The binder, a nanobody, covers a mostly helical surface of FliS, a bacterial flagellar secretion chaperone, where aliphatic and aromatic side chains lie among a few charged ones. Nothing here is assayed: every structure and every effect on binding is a model's prediction.

Target: MQNPQEVYMKKWLETASPVEIVIALYEKMESLLKDIVEMYEKEGENRDTKKEVELANRVSEILYYLKGTLDMKRGGEVAKNLNQFYGICISQLSKAMAEKNLELYKDLLKAIGEMKDAWQEVRKKTG

Starting nanobody: QVQLVESGGGLVQAGGSLRLSCTASGRTSGIFSMAWFRQAPGKEREFLATVYFLLDSTYYMDSVKGRFTISRDKGKNTVYLQMDSLKPEDTAVYYCTAVDNIYNPKTYWGQGTQVTVSS

Predicted structure:
């Protein structure tokens, strides 16, 4: 039987499969966007715009990371489609921020959720 | 490829504190987590703590929880291990690791830094 600490090391190095970490990042983006949407719906023009920018910038960081780490040489059509998706998300986030546009934030949240669902299906088939 | 350099090790009295640093260089933009391990003489290598960059989350082994703190300096590609209330059993070589490329992860290891806690 392996040493319990060795089991922990292997579990930590392998505990979150790549797909699970991607899903966690999508869940983080959903949470951040939900906070922004709620801010608009409850506070409107009285909302803390400094906090909105902070939340949106965190979503942007995740989108740029997910896009930038795609293997465009080996990833085929899947990588190409994800790269386009992340590019559209980044553009829409930027536009939502610039226009102070609740509906663009809501559209982005919906799109993020739908792609998360697709990753969850990938996890089921590979898990 | 990623290179990791640990620093901050040394000799310290029991009850004291040390702060270890680990700086990543090379192709660092894909790194999504960094962690600390240690290996005491005659013992197996032991995981201690990890930080997941974009999730803003950390995880600690129970044996060090409350005494050790992992933290990150985003601007310098550096993580720290603040070690407080040190005990002689914390004597070990401390290793930094990084994992990059979230879609196909690879783990990198530093060369280690010695920590010696005297009674």
């Amino acid at each position: 039987m392996q040493n319990p600490q060795e089991v922990y090391m292997k579990k930590w190095l392998e505990t979150a499969s790549p797909v699970e970490i991607v899903i966690a990042l999508y869940e983080k983006m959903e949470s951040l966007l939900k906070d922004i949407v709620e801010m608009y719906e409850k506070e409107g023009e009285n909302r803390d715009t400094k906090k909105e920018v902070e939340l949106a910038n965190r979503v942007s960081e995740i989108l740029y990371y997910l896009k930038g780490t795609l293997d465009m040489k080996r990833g085929g059509e899947v990588a190409k489609n994800l790269n386009q998706f992340y590019g559209i998300c980044i553009s829409q986030l930027s536009k939502a921020m610039a226009e102070k546009n609740l509906e663009l934030y809501k559209d982005l949240l919906k799109a993020i959720g739908e792609m998360k669902d697709a990753w969850q299906e990938v996890r089921k088939k590979t898990g | 490829q990623v290179q990791l350099v640990e620093s901050g090790g040394g000799l310290v009295q029991a009850g004291g504190s040390l702060r270890l640093s680990c700086t990543a260089s090379g192709r660092t933009s894909g790194i999504f987590s960094m962690a600390w391990f240690r290996q005491a003489p005659g013992k197996e290598r032991e995981f201690l703590a990890t930080v997941y960059f974009l999730l803003d989350s950390t995880y600690y082994m129970d044996s060090v929880k409350g005494r050790f703190t992992i933290s990150r300096d985003k601007g310098k590609n550096t993580v720290y291990l603040q070690m407080d209330s040190l005990k002689p059993e914390d004597t070990a070589v401390y290793y930094c690791t990084a994992v990059d490329n979230i879609y196909n992860p690879k783990t990198y290891w530093g060369q280690g830094t010695q920590v010696t806690v005297s009674s």

Numbering is sequential along each chain, not by an antibody scheme. Each mutant makes one replacement in the template, the best binder so far.

## Leu54 to Val

Problem: Would you expect Leu54 to Val to loosen the binder's hold?

Solution: Yes, the predicted hold loosens greatly. In CDR2, Leu54 nestles against the target's Leu25, Ile62 and Tyr65. Valine, probably too short for this hydrophobic patch, yields no reliable pose.

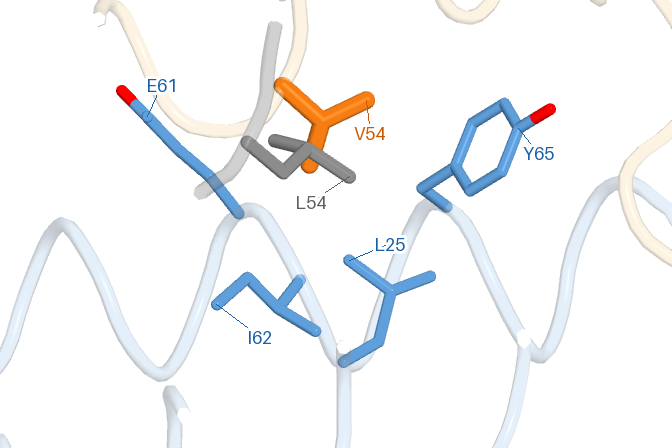
Leu54 to Val near the target's Leu25, Ile62 and Tyr65, with the old side chain gray, the new orange and target residues blue. Only one of the repeated predictions is pictured each time, with dashes for its possible hydrogen bonds; a bond that most other predictions lack is treated as absent in the text.

## Phe32 to Tyr

Problem: Report the expected binding outcome of Phe32 to Tyr.

Solution: Likely much improved, and this mutant becomes the template. In CDR1, phenylalanine meets the target's Ile21; tyrosine also reaches its Tyr65. A ring with a polar tip may suit this spot, though no hydrogen bond appears.

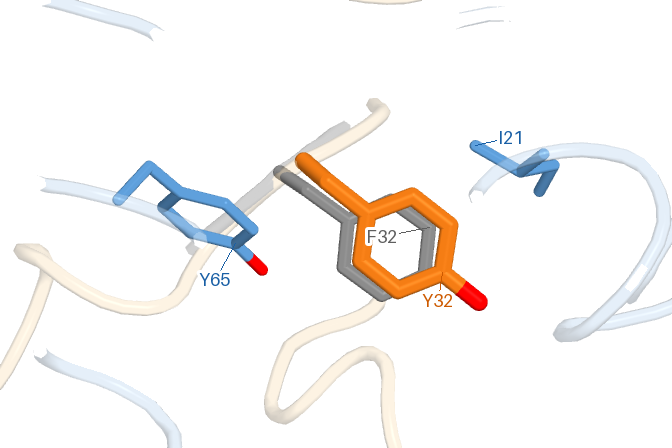
Phe32 to Tyr beside the target's Ile21 and Tyr65.

## Ser33 to Ala

Problem: Is predicted binding stronger or weaker after Ser33 to Ala?

Solution: Stronger, so the template now carries Tyr32 and Ala33. This CDR1 serine has no lasting target contact, and alanine only grazes the target's Trp12. However, binder Thr50 now touches and hydrogen-bonds to Trp12, and binder Arg45 meets the target's Tyr8, suggesting an indirect benefit.

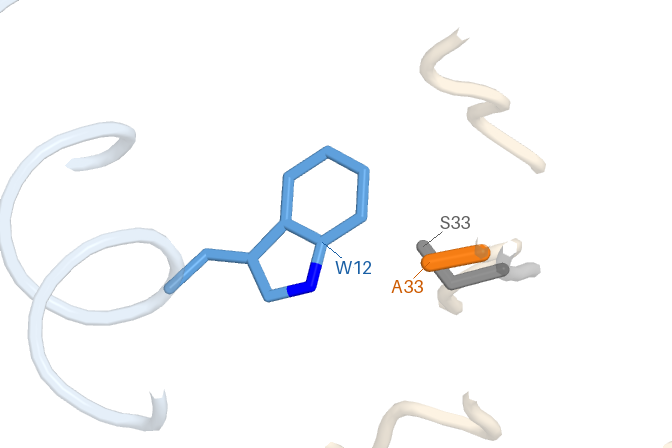
Ser33 to Ala beside the target's Trp12.

## Ala98 to Val

Problem: What's the predicted binding outcome of Ala98 to Val?

Solution: A large reduction. In CDR3, alanine brushes the target's Trp12, while valine makes no stable contact. Binder Tyr32 and Ile102 lose the target's Tyr65 and Pro18, respectively, so the added bulk may disturb the loops.

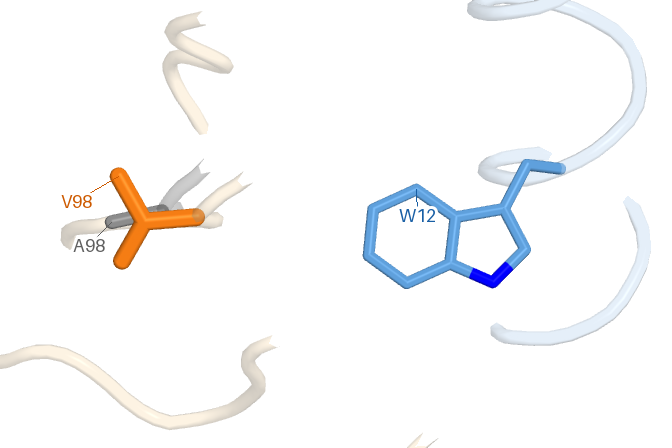
Ala98 to Val beside the target's Trp12.

## Tyr32 to Phe

Problem: Is the Tyr32 to Phe mutant predicted to bind worse than the template?

Solution: Yes, it is worse. Phenylalanine keeps the target's Ile21 and Tyr65 and adds Trp12, but the binder shifts and its Phe37 leaves the target's Tyr8 and Met9. Touching Tyr65 is evidently not enough; the hydroxyl may help set the pose.

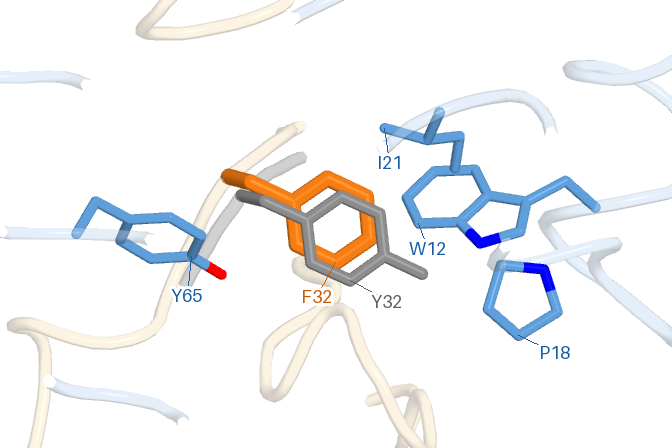
Tyr32 to Phe among the target's Trp12, Pro18, Ile21 and Tyr65.

## Ile102 to Arg

Problem: Would you expect Ile102 to Arg to loosen the hold?

Solution: Yes, the modelled hold loosens sharply. This CDR3 isoleucine sits among the target's Pro18, Ile21, Val22 and Tyr65. Arginine leaves the pose uncertain, plausibly because such nonpolar surroundings cannot accommodate a charge.

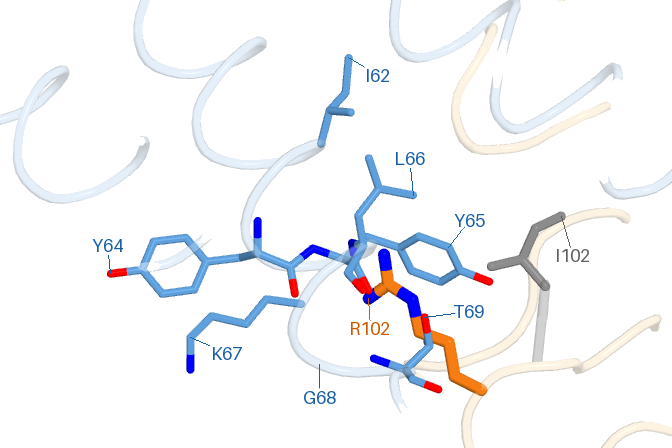
Ile102 to Arg, overlaid on the template's pose, near the target's Tyr65, Leu66 and Thr69.

## Val99 to Arg

Problem: Report the expected binding outcome of Val99 to Arg.

Solution: Likely comparable to the template, which stays. In CDR3, valine rests on the target's Trp12; arginine touches both Trp12 and Leu13. Its long stem may supply the packing while its charge stays exposed.

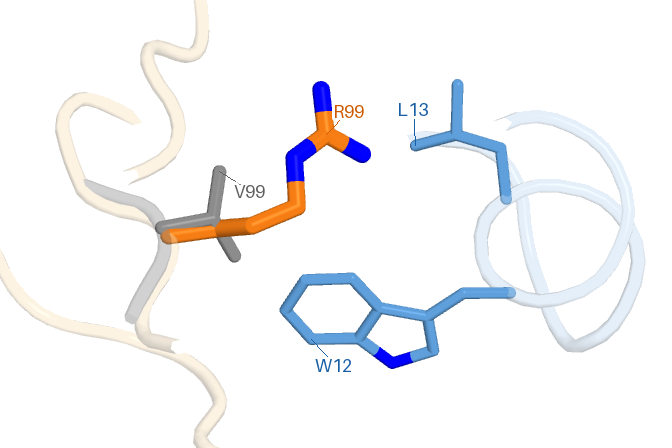
Val99 to Arg beside the target's Trp12 and Leu13.

## Leu55 to Trp

Problem: Is predicted binding stronger or weaker after Leu55 to Trp?

Solution: Much weaker. In CDR2, leucine lies against the target's Ala24 and Leu25. Tryptophan adds the target's Ile21 and Lys28 and a hydrogen bond to the Ala24 backbone. Yet the binder moves, and its Thr50 loses the target's Trp12: the large ring seems to gain locally at the expense of overall fit.

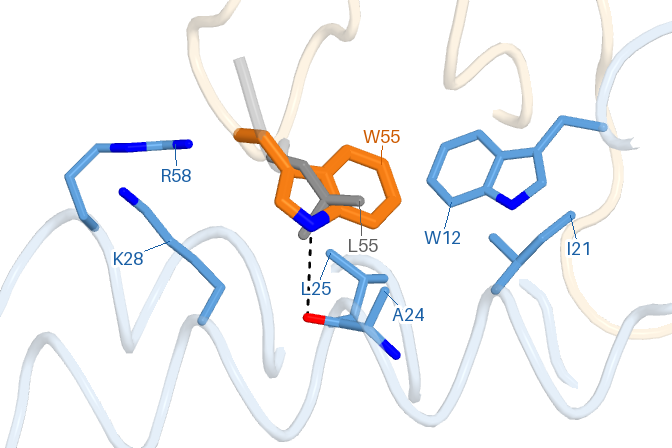
Leu55 to Trp near the target's Ile21, Ala24, Leu25 and Lys28.

## Ile31 to Tyr

Problem: What's the predicted binding outcome of Ile31 to Tyr?

Solution: A large reduction. This CDR1 isoleucine skims the target's Tyr65, tyrosine finds no lasting partner, and binder Ile102 loses the target's Pro18. These small changes hardly explain the drop.

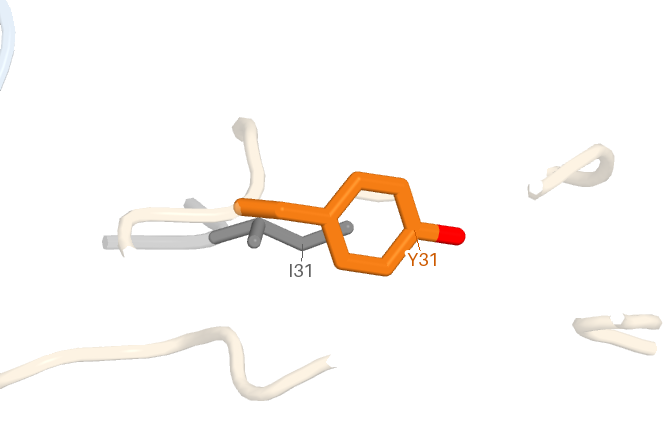
Ile31 to Tyr, with no target residue near enough to draw.

## Val99 to Ala

Problem: Is the Val99 to Ala mutant predicted to bind worse than the template?

Solution: No, it is about equivalent, and the template stays. Alanine still meets the target's Trp12, and binder Tyr52 picks up the target's Ala16. Side-chain size appears to matter little here.

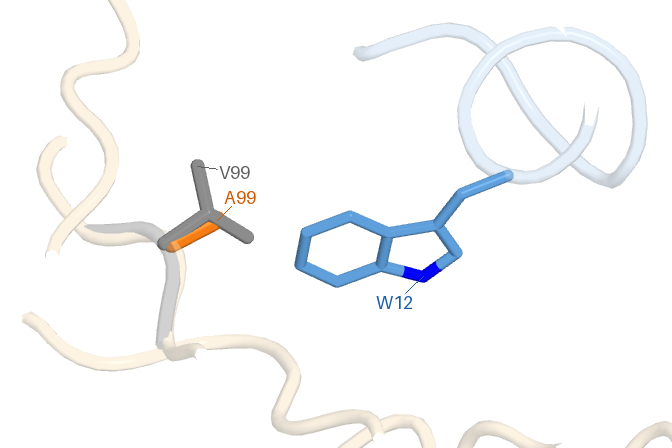
Val99 to Ala beside the target's Trp12.

## Tyr52 to Phe

Problem: Would you expect Tyr52 to Phe to loosen the hold?

Solution: Yes, it loosens in the prediction. In CDR2, tyrosine hydrogen-bonds to the target's Thr15 and leans on its Ile21. Phenylalanine keeps neither contact, and binder Phe37 and Phe47 lose contacts too. The hydroxyl probably anchors the ring.

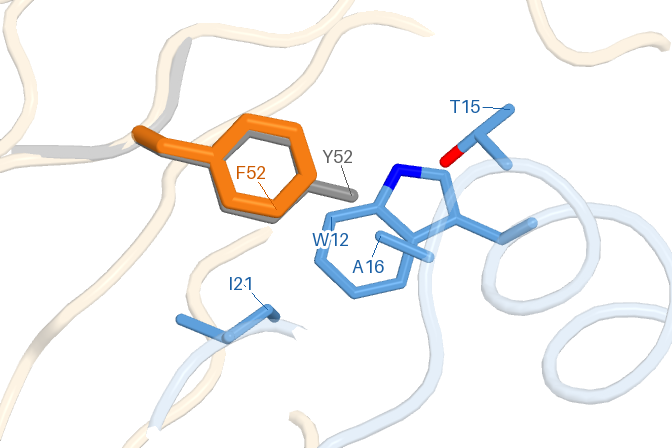
Tyr52 to Phe near the target's Thr15 and Ile21.

## Thr50 to Met

Problem: Report the expected binding outcome of Thr50 to Met.

Solution: Likely impaired. In CDR2, threonine both touches and hydrogen-bonds to the target's Trp12. Methionine meets the target's Leu13 instead, and the binder slides, its Phe37 trading the target's Tyr8 and Met9 for Leu13. A short polar side chain seems to fit Trp12 better.

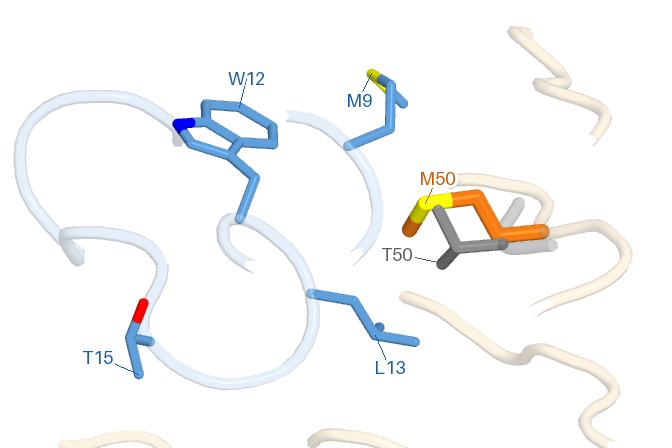
Thr50 to Met near the target's Trp12 and Leu13.

## Thr107 to Ser

Problem: Is predicted binding stronger or weaker after Thr107 to Ser?

Solution: Neither; about equal, so the template stays. This CDR3 threonine rests against the target's Met9, which serine only grazes. Binder Phe37 also loses Met9, and binder Ile102 the target's Pro18, apparently at little cost.

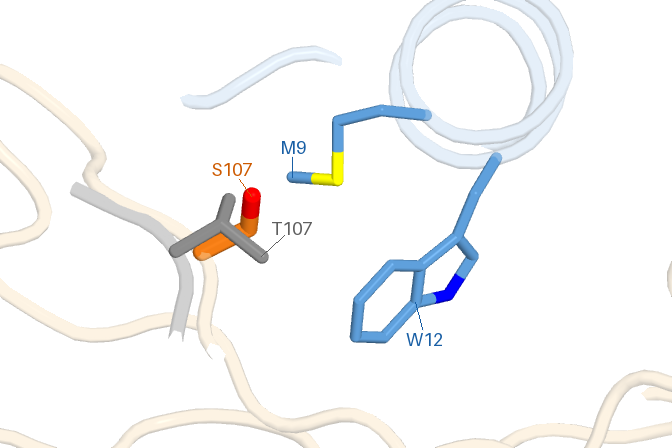
Thr107 to Ser near the target's Met9 and Trp12.

## Tyr52 to Arg

Problem: What's the predicted binding outcome of Tyr52 to Arg?

Solution: A large reduction. Arginine holds neither the target's Thr15 nor its Ile21, and the binder repositions, its Phe37 and Arg45 leaving the target's Tyr8. Arginine can donate hydrogen bonds, but presumably cannot place them as the rigid tyrosine does.

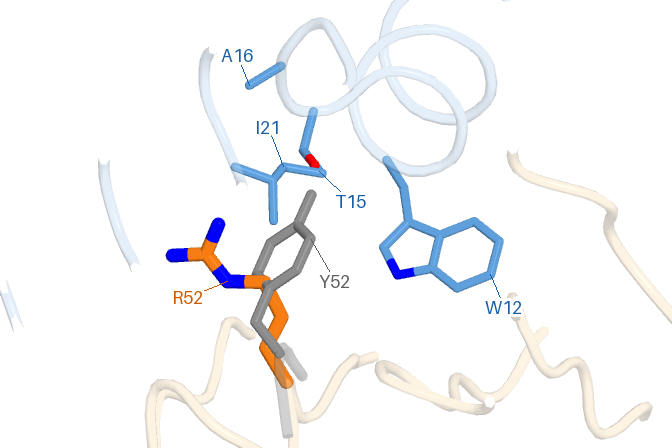
Tyr52 to Arg near the target's Thr15 and Ile21.

## Pro105 to Leu

Problem: Is the Pro105 to Leu mutant predicted to bind worse than the template?

Solution: Yes, far worse. Proline sits against the target's Pro18, which leucine scarcely reaches. The pose changes, and binder Tyr32 loses the target's Tyr65. Proline's constrained backbone may hold CDR3 in shape.

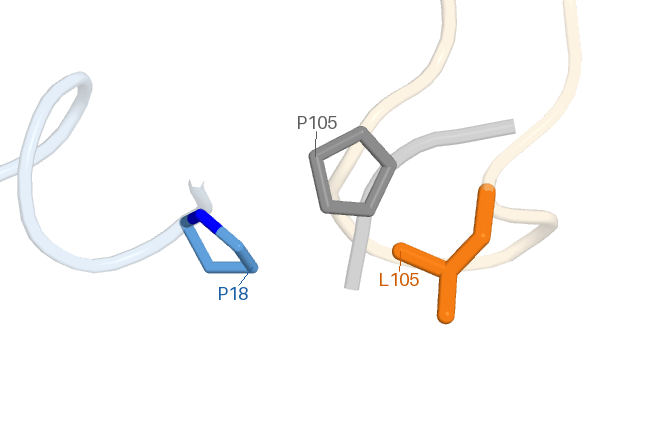
Pro105 to Leu beside the target's Pro18.

## Tyr32 to Leu

Problem: Would you expect Tyr32 to Leu to loosen the hold?

Solution: Yes, the computed hold loosens greatly. Leucine still touches the target's Ile21 and Tyr65, but the binder shifts and its Phe37 loses the target's Tyr8, Met9 and Trp12. Since phenylalanine costs less, the ring probably matters alongside the hydroxyl.

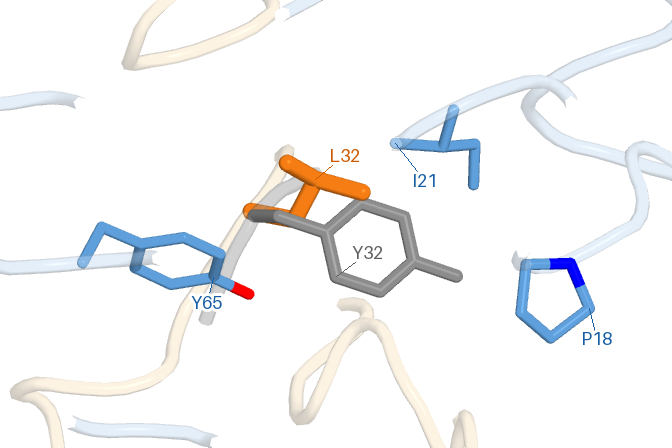
Tyr32 to Leu near the target's Pro18, Ile21 and Tyr65.

## Tyr32 to Lys

Problem: Report the expected binding outcome of Tyr32 to Lys.

Solution: Likely severely impaired. Where tyrosine lies against the target's Ile21 and Tyr65, lysine gives no dependable pose. A flexible, charged chain is presumably a poor substitute for a ring on this hydrophobic surface.

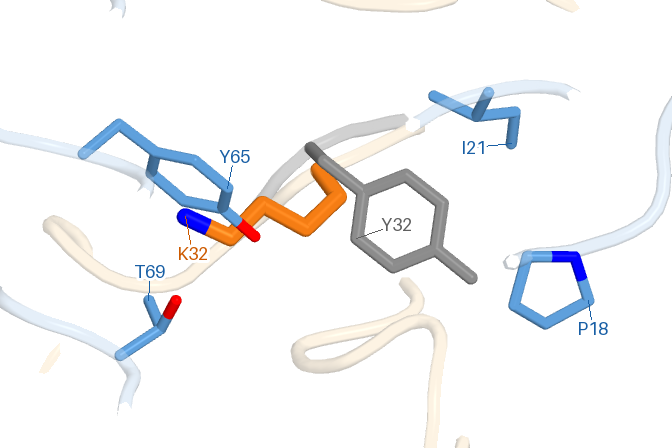
Tyr32 to Lys, overlaid on the template's pose, near the target's Ile21 and Tyr65.

## Tyr103 to Ile

Problem: Is predicted binding stronger or weaker after Tyr103 to Ile?

Solution: Much weaker. This CDR3 tyrosine fits among the target's Leu66, Thr69, Leu70 and Trp119 and hydrogen-bonds to the Leu66 backbone. Isoleucine merely brushes Thr69 and Trp119, probably for want of both reach and a hydroxyl.

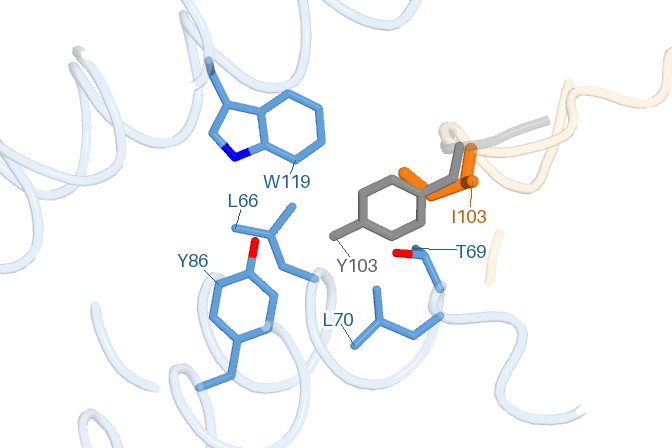
Tyr103 to Ile near the target's Leu66, Thr69, Leu70 and Trp119.

## What the target wants

The best design carries Phe32 to Tyr and Ser33 to Ala. It is predicted to bind far better than the starting nanobody, with moderate confidence in the modelled interface.

Final nanobody: QVQLVESGGGLVQAGGSLRLSCTASGRTSGIYAMAWFRQAPGKEREFLATVYFLLDSTYYMDSVKGRFTISRDKGKNTVYLQMDSLKPEDTAVYYCTAVDNIYNPKTYWGQGTQVTVSS

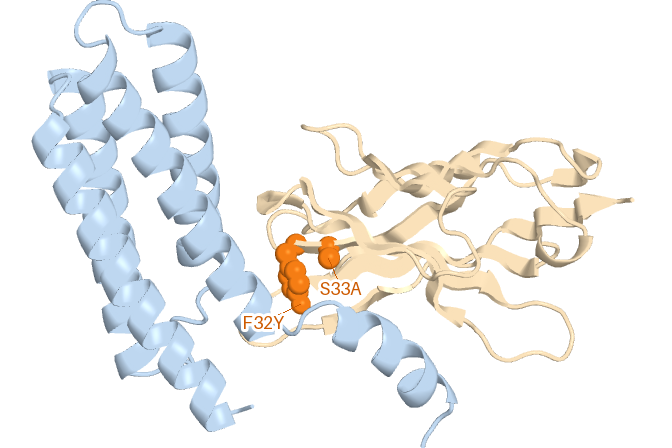
The final complex, with the target pale blue, the binder pale orange and the replaced side chains as orange spheres.

The predictions favor close-fitting nonpolar binder residues on the target's hydrophobic patch: Leu54 and Leu55 around its Leu25, and Ile102 and Pro105 around its Pro18. They favor tyrosine at binder positions 32, 52 and 103: the first against the target's Ile21 and Tyr65, the others hydrogen-bonding to its Thr15 and its Leu66 backbone.

Near the target's Trp12, they favor small binder residues, with alanine at 33 and 98 and a hydrogen-bonding threonine at 50. Binder Phe37 and Phe47 also cover Trp12, and binder Asp56 forms a salt bridge with the target's Arg58, though these go untested. Binder positions 99 and 107 tolerate the replacements tried.

In the binder, the predictions argue against positive charge at 32, 52 and 102, extra bulk at 31, 50, 55 and 98, shortening Leu54, and giving up Pro105 or the tyrosine hydroxyls. They also discourage adding local contacts at the price of displacing the rest of the interface.